# Designing a nanobody against an ADP-ribosylation factor

Our target is an ADP-ribosylation factor from Porphyridiaceae: MGGAMSTAYVDRYRQRNQKSGRRGILIIGLDGAGKTTVTYQITLGKHVNTVPTMGHNKESMKYEGRKLDLFDVGGSMLVRETWRLYARAADAIIFVVDSADTARLEEAALTLKKLFYTDEQLKKPNPGLANTTLLILANKQDAPGALPSSKIERYFEPDSLPCRAAQVVPCDARSGENIQAGLMWLVNEI

Our starting nanobody, numbered sequentially along its chain, is: QVQLQESGGGLVQAGGSLRLSCAASGTTFSRSIMGWYRQAPGKERELVAGITFEGLTVYADSVKSRFTISRDNAKNTVYLQMNSLKPEDTAVYYCAATPYSGPDLDYWGQGTQVTVSS

Predicted complex (target, then binder):
Amino acid sequence: MGGAMSTAYVDRYRQRNQKSGRRGILIIGLDGAGKTTVTYQITLGKHVNTVPTMGHNKESMKYEGRKLDLFDVGGSMLVRETWRLYARAADAIIFVVDSADTARLEEAALTLKKLFYTDEQLKKPNPGLANTTLLILANKQDAPGALPSSKIERYFEPDSLPCRAAQVVPCDARSGENIQAGLMWLVNEI
Amino acid sequence: QVQLQESGGGLVQAGGSLRLSCAASGTTFSRSIMGWYRQAPGKERELVAGITFEGLTVYADSVKSRFTISRDNAKNTVYLQMNSLKPEDTAVYYCAATPYSGPDLDYWGQGTQVTVSS
């Protein structure tokens, strides 16, 4: 038997975790962007506990003395509808982008932007994400045709998003290049 | 292989109620996100409501407060209680499901027609 979770309930959950020193990071992106590989690189070389939770894609770890909950959530159409719920419970978002899949960059940018607004015209910022830190990983930099981070920024316009801080970092999740640098920036901002 | 079977559609007068059901079979979907989409003639398929295995819900603005999604995990079944129906709710309603593990893609039912007359 399932039940509804109110916005107030999600906000209290986030606040209690923050008081205990625990921080949530939501890892999302379109299908095929490389989220699983990014999650692997984030946890590589760290003490990782797979903790049974109500959600299957939650992993807990320590990073530089911080307790982190990682929510690796899928990117199919139905799953994207739940992103806003998980995003409100998290302190940070890692959005993984396939830099070489130029046909889907506009879709990815719009999908991410919609999280930060409550209306279809993208005029009413989502107050639940006003203090959220956003890391956009421009992944697959090793692939032919991958766009540099400056061109990825043109699609995503991170500075215009109504959040606490946003940055685009080019990376190659298969090699791990720049993943830890991006994570360090993100953790220092939360 | 996953199969989703919708039921509960039909013709109803404005202001009335219907309850849609969708049962998953053929493979265990014990940990999945499930939901309902609808498509009216000449329009894009749109989300109506979604529910996580944990019970967290999302609703389209147009149906909020009138529709309630729920699930029975023991029966692998999701429900959509539709109250205060309006003619603009007329559409084919599709059940959708996505497992938390496995391929990152949605599974769809065949759809059930809901018609709301004035």

All the structures and binding outcomes here come from computation, and none has been measured.

## The CDR3 and CDR1 loops

We begin with L105K in the binder's CDR3, and predicted binding is stronger. Leucine only grazes target S76, as does lysine, while binder V58 loses contact with target E81. These contacts don't explain the gain, though a polar side chain may suit the edge of an interface. This becomes the template, the best design so far, on which we make the next mutation.

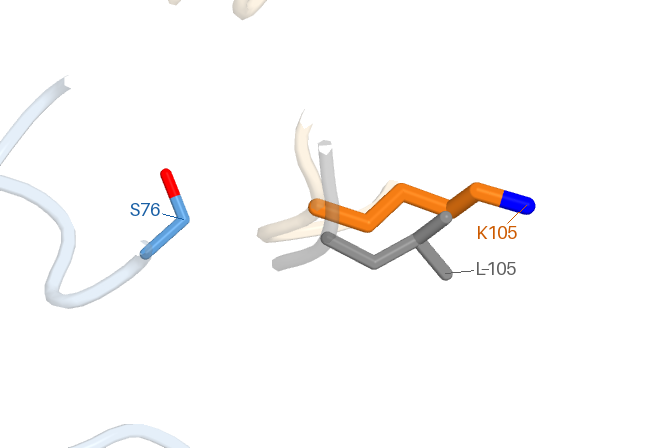
L105K near target S76, with the old side chain in gray, the new one in orange and the target in blue. Here and below, any dashes link polar atoms that lie close in one sampled model; the text goes by what most predictions agree on, which may be fewer bonds.

Over in CDR1, M34I is expected to reduce affinity sharply. Methionine makes only glancing contact with target L78, yet with isoleucine the nanobody cannot be placed reliably on the target. Position 34 usually faces a nanobody's core, so a branched replacement might disturb the loop's support. We keep methionine.

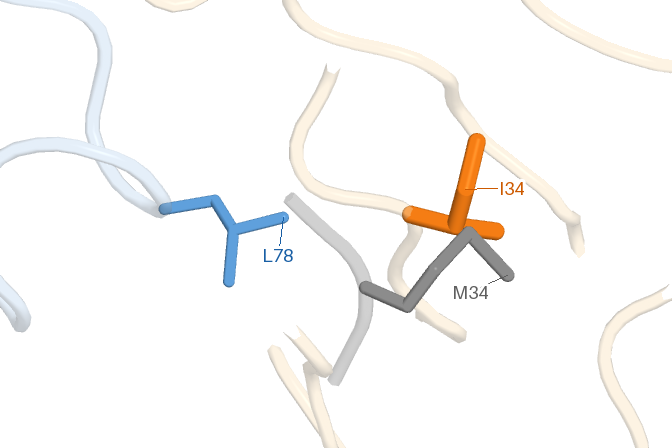
M34I, shown with target L78.

Back in CDR3, Y100L gives a better predicted binder. Tyrosine lies against target G55 and H56 and hydrogen-bonds to the G55 backbone, whereas leucine retains only the packing against G55. Lost contacts hardly account for a gain, but perhaps a smaller, nonpolar side chain fits this target loop more easily. L100 joins K105 in the template.

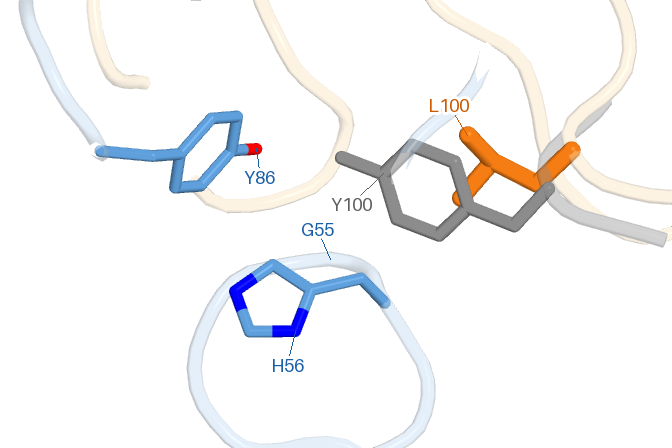
Y100L beside target G55, H56 and Y86.

Our next step is R31N in CDR1, and predicted binding is much weaker. Arginine just brushes target G55, and the asparagine variant has no dependable modelled position. So faint a contact leaves the cause open, and arginine stays.

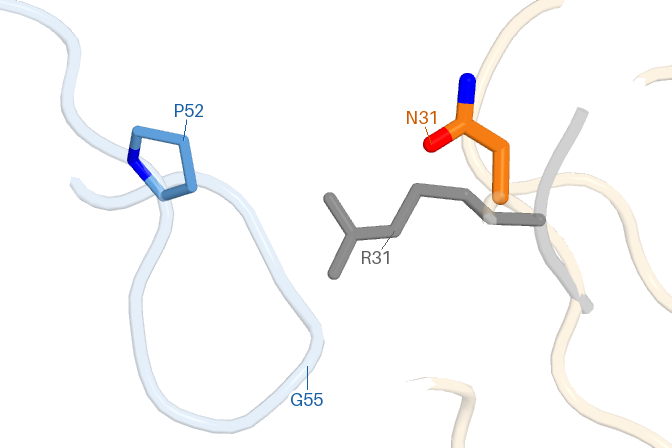
R31N, with target P52 and G55.

## Backbone contacts at target G55, M77 and L78

With E54Q in CDR2, the predicted effect is negative. Glutamate hydrogen-bonds to the backbone of target G55, while glutamine bonds to the backbone of target P52 instead. The two side chains are nearly the same size, which suggests that the charge or the original bonding partner matters. We retain glutamate.

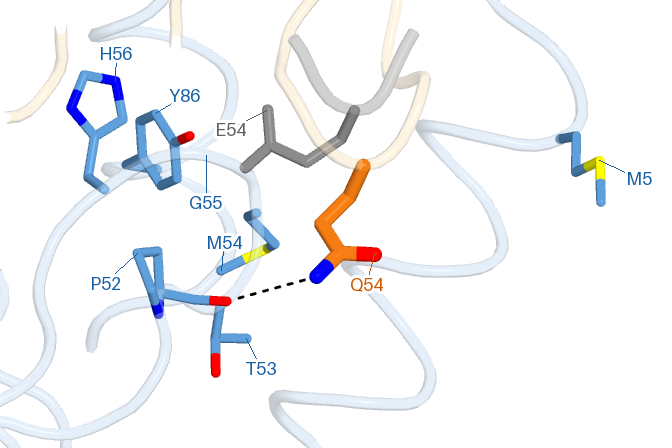
E54Q among target residues including P52, M54, G55 and Y86.

In CDR3, D106G makes a far poorer predicted binder. Aspartate hydrogen-bonds to target S76 and the backbone of M77 and L78, and also rests against L78. This is the start of a target helix, where exposed backbone NH groups welcome a negative charge. Glycine has no side chain to offer them, which may be why the modelled complex becomes uncertain. The template stays as it is.

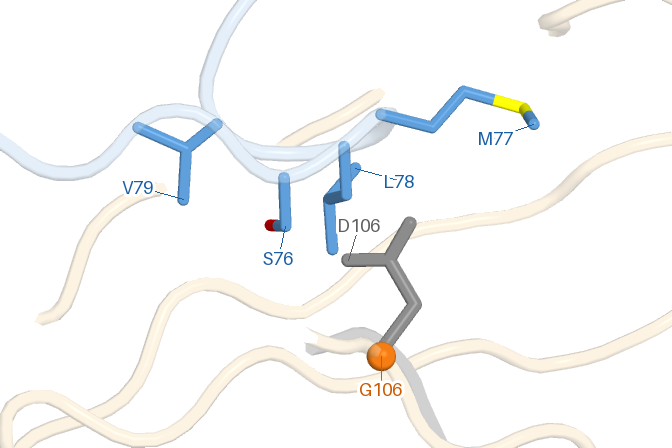
D106G laid onto the template's pose, with target S76, M77, L78 and V79.

Returning to CDR2, we try E54Y, and predicted binding is greatly reduced. The carboxylate that bonds to the target's G55 backbone gives way to a bulky ring, and no trustworthy arrangement emerges. Tyrosine's hydroxyl is apparently no substitute, so we set it aside.

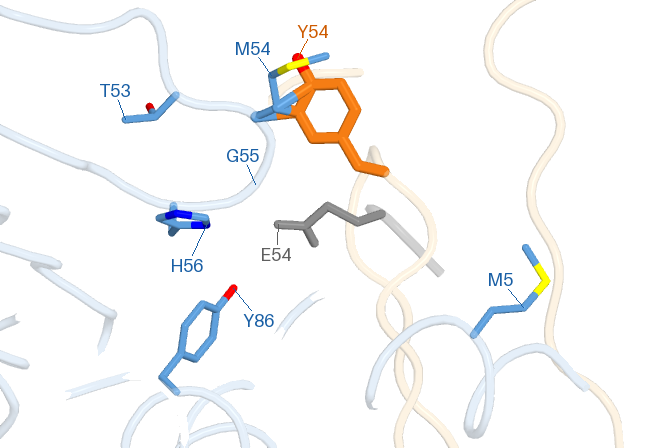
E54Y near target M54, G55, H56 and Y86.

E54F, too, is expected to reduce affinity substantially. Phenylalanine's side chain cannot make glutamate's hydrogen bond to target G55, and the binder's placement is again unresolved. Although target M54 and Y86 are nearby, added nonpolar surface does not seem to compensate, and E54 remains.

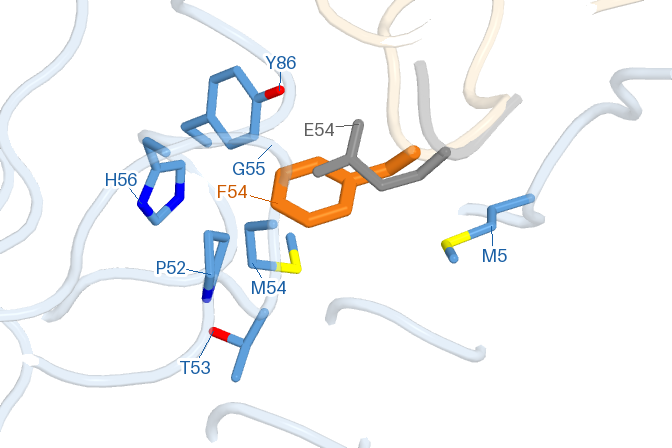
E54F superimposed on the template's pose, with target M54, G55, H56 and Y86.

## Side chains along CDR2 and CDR3

For L56V in CDR2, the predicted effect is strongly negative. Leucine nestles against two nonpolar target residues, M5 and L85, while the valine variant yields no reliable complex. Valine is also nonpolar but shorter, so reach is plausibly what counts here. We keep leucine.

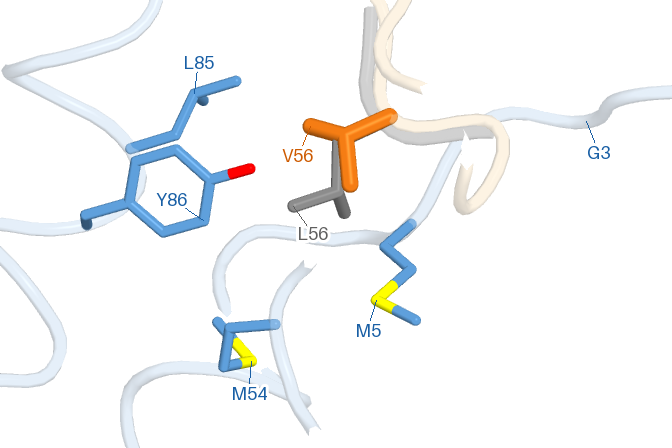
L56V placed on the template's pose, near target M5, L85 and Y86.

K105T in CDR3 leaves predicted binding essentially unchanged. Threonine skims target S76 just as lysine does, and binder L56 loses its contact with target L85 at no evident cost. A positive charge therefore seems unnecessary at 105. With nothing gained, lysine stays in the template.

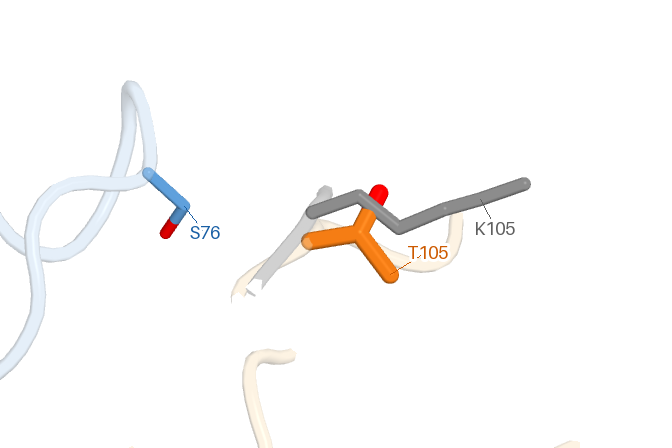
K105T beside target S76.

Now we remove a CDR2 side chain with E54G, and predicted binding is far weaker. Glycine cannot reach out to the target's G55 backbone as glutamate does, and the binding geometry becomes doubtful. An amide, two rings and a missing side chain all fall short, which points to a need for the carboxylate more than a simple size limit. Glutamate stays.

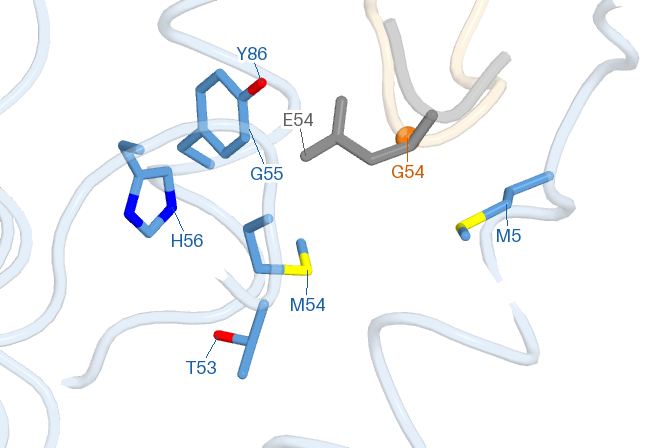
E54G overlaid on the template's pose, with target M54, G55, H56 and Y86.

With K105R in CDR3, the predicted effect is about neutral. Arginine, like lysine, makes only marginal contact with target S76. Three polar residues now perform alike, as we might expect at a position largely exposed to water. We carry on with lysine.

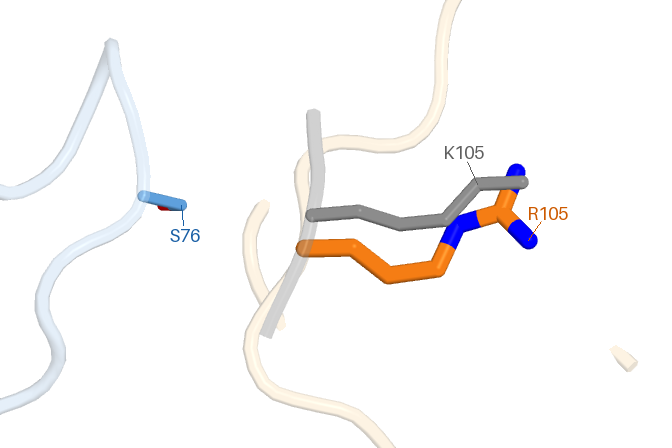
K105R, shown with target S76.

## Around the target helix beginning at M77

Lengthening a CDR3 side chain with D106E produces a much poorer predicted binder. Glutamate keeps the hydrogen bonds to the backbone of target M77 and L78, but it merely touches S76, where aspartate forms a hydrogen bond, and it no longer rests against L78.

The change also spreads. Binder T98 gains contact with target L78, but binder D104 loses its contact with target G74 and its bond to the S76 backbone, and binder T52 parts from target T82. Since the charge is the same, the extra carbon probably pushes the surfaces out of register. We retain aspartate.

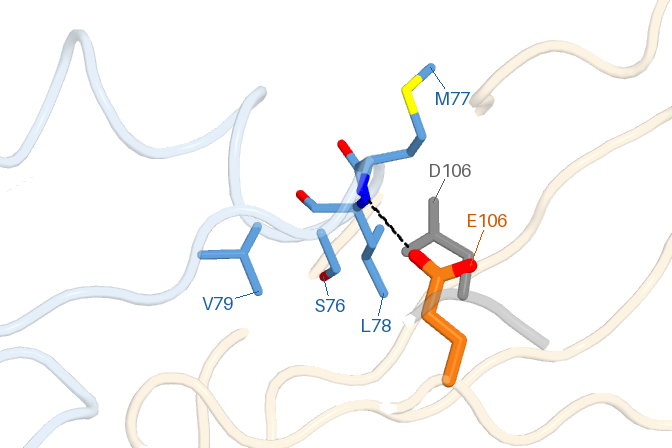
D106E facing target S76, M77, L78 and V79.

Going shorter, D106S is expected to reduce affinity greatly as well. The variant has no well-defined placement, so we cannot inspect its contacts. A small, neutral hydroxyl presumably cannot reproduce aspartate's bonds to target S76, M77 and L78, and D106 stays.

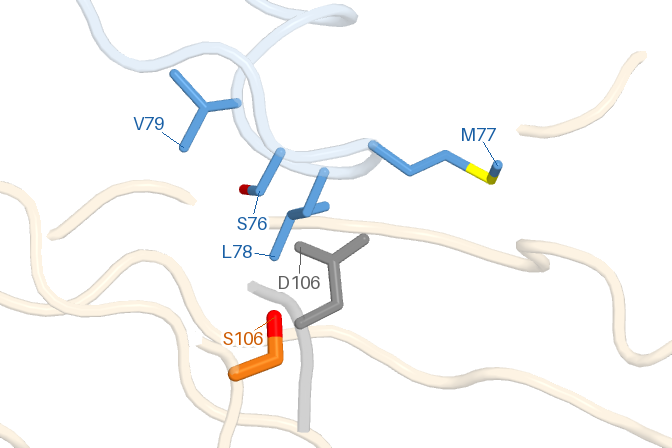
D106S with target S76, M77, L78 and V79.

Earlier in CDR3 we make G102N, and predicted binding is improved. Neither glycine nor asparagine makes lasting contact with the target, but the neighbours trade roles. Binder P103 now sits against target G74 and forms backbone-to-backbone hydrogen bonds with G75 and S76. Binder D104 gives up its packing against target G74 and G75 and its bond to the S76 backbone.

Replacing a flexible glycine may favor a loop shape that pairs the two backbones. N102 enters the template alongside L100 and K105.

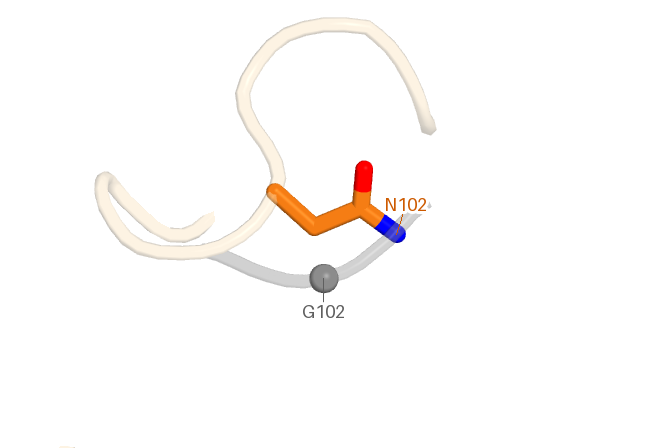
G102N, with no target residue close enough to be drawn.

On this new template we revisit D106G, and predicted binding is again much weaker. This time we can follow the loss: aspartate's hydrogen bonds to target S76, M77 and L78 disappear, and glycine scarcely reaches S76. Binder T98 picks up contact with target S76, apparently too little to compensate. We keep aspartate.

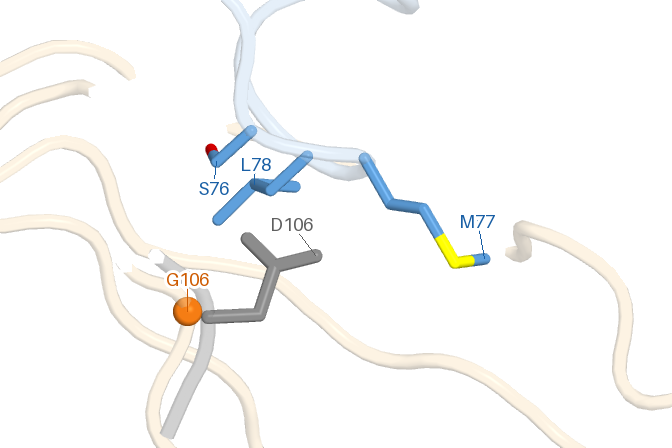
D106G near target S76, M77 and L78.

In CDR2, V58P has a strongly negative predicted effect. Valine lies against E81 and L85 on the target helix, while proline meets T82 instead. Elsewhere, binder E54 loses contact with target Y86, binder L56 with target V10, and binder L100 with target N57. Proline's constrained backbone may distort the strand and shift how the nanobody sits, so valine stays.

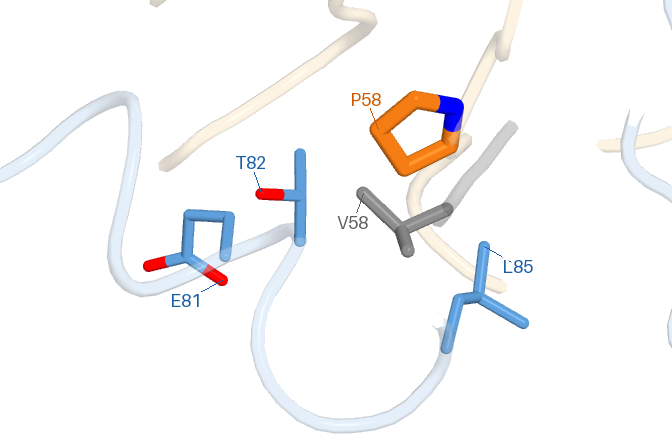
V58P against target E81, T82 and L85.

## The interface as a whole

Our best design carries Y100L+G102N+L105K. It is a far better predicted binder than the starting nanobody, and its interface is modelled with confidence.

Its sequence is: QVQLQESGGGLVQAGGSLRLSCAASGTTFSRSIMGWYRQAPGKERELVAGITFEGLTVYADSVKSRFTISRDNAKNTVYLQMNSLKPEDTAVYYCAATPLSNPDKDYWGQGTQVTVSS

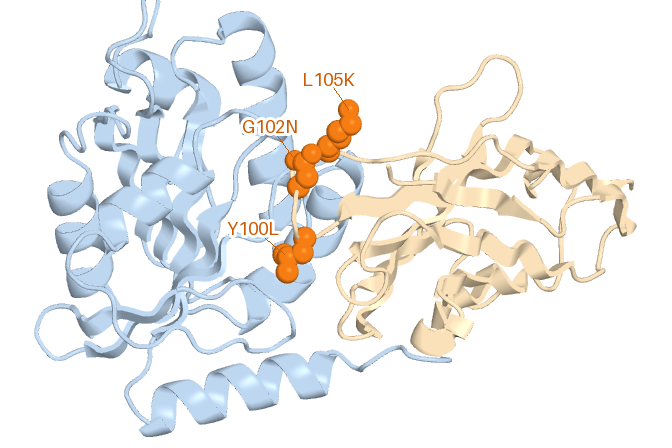
The whole final complex, with the target in pale blue, the binder in pale orange and the side chains of Y100L+G102N+L105K as orange spheres.

So what does this target want from a binder? In CDR3, the predictions favor aspartate at 106, with both the charge and the length to cap the target helix. Next to it, binder P103 pairs with the backbone of target G75 and S76, and binder D104 forms a salt bridge with target K35. Around these, the predictions prefer leucine to tyrosine at 100 and asparagine to glycine at 102, and they accept lysine, arginine or threonine at 105.

In CDR2, they favor glutamate at 54, which in the final model touches target M54 and hydrogen-bonds to Y86 in place of G55. They also favor nonpolar leucine at 56 and valine at 58, both against target L85. Binder I33 and Y37 cover target L78, though no step tests them.

The changes to avoid, by these predictions, are losing the acid at 54 or 106, lengthening 106, shortening 56 and putting proline at 58. Binder R31 and M34 are also worth preserving, since even residues with little target contact can matter greatly to predicted binding.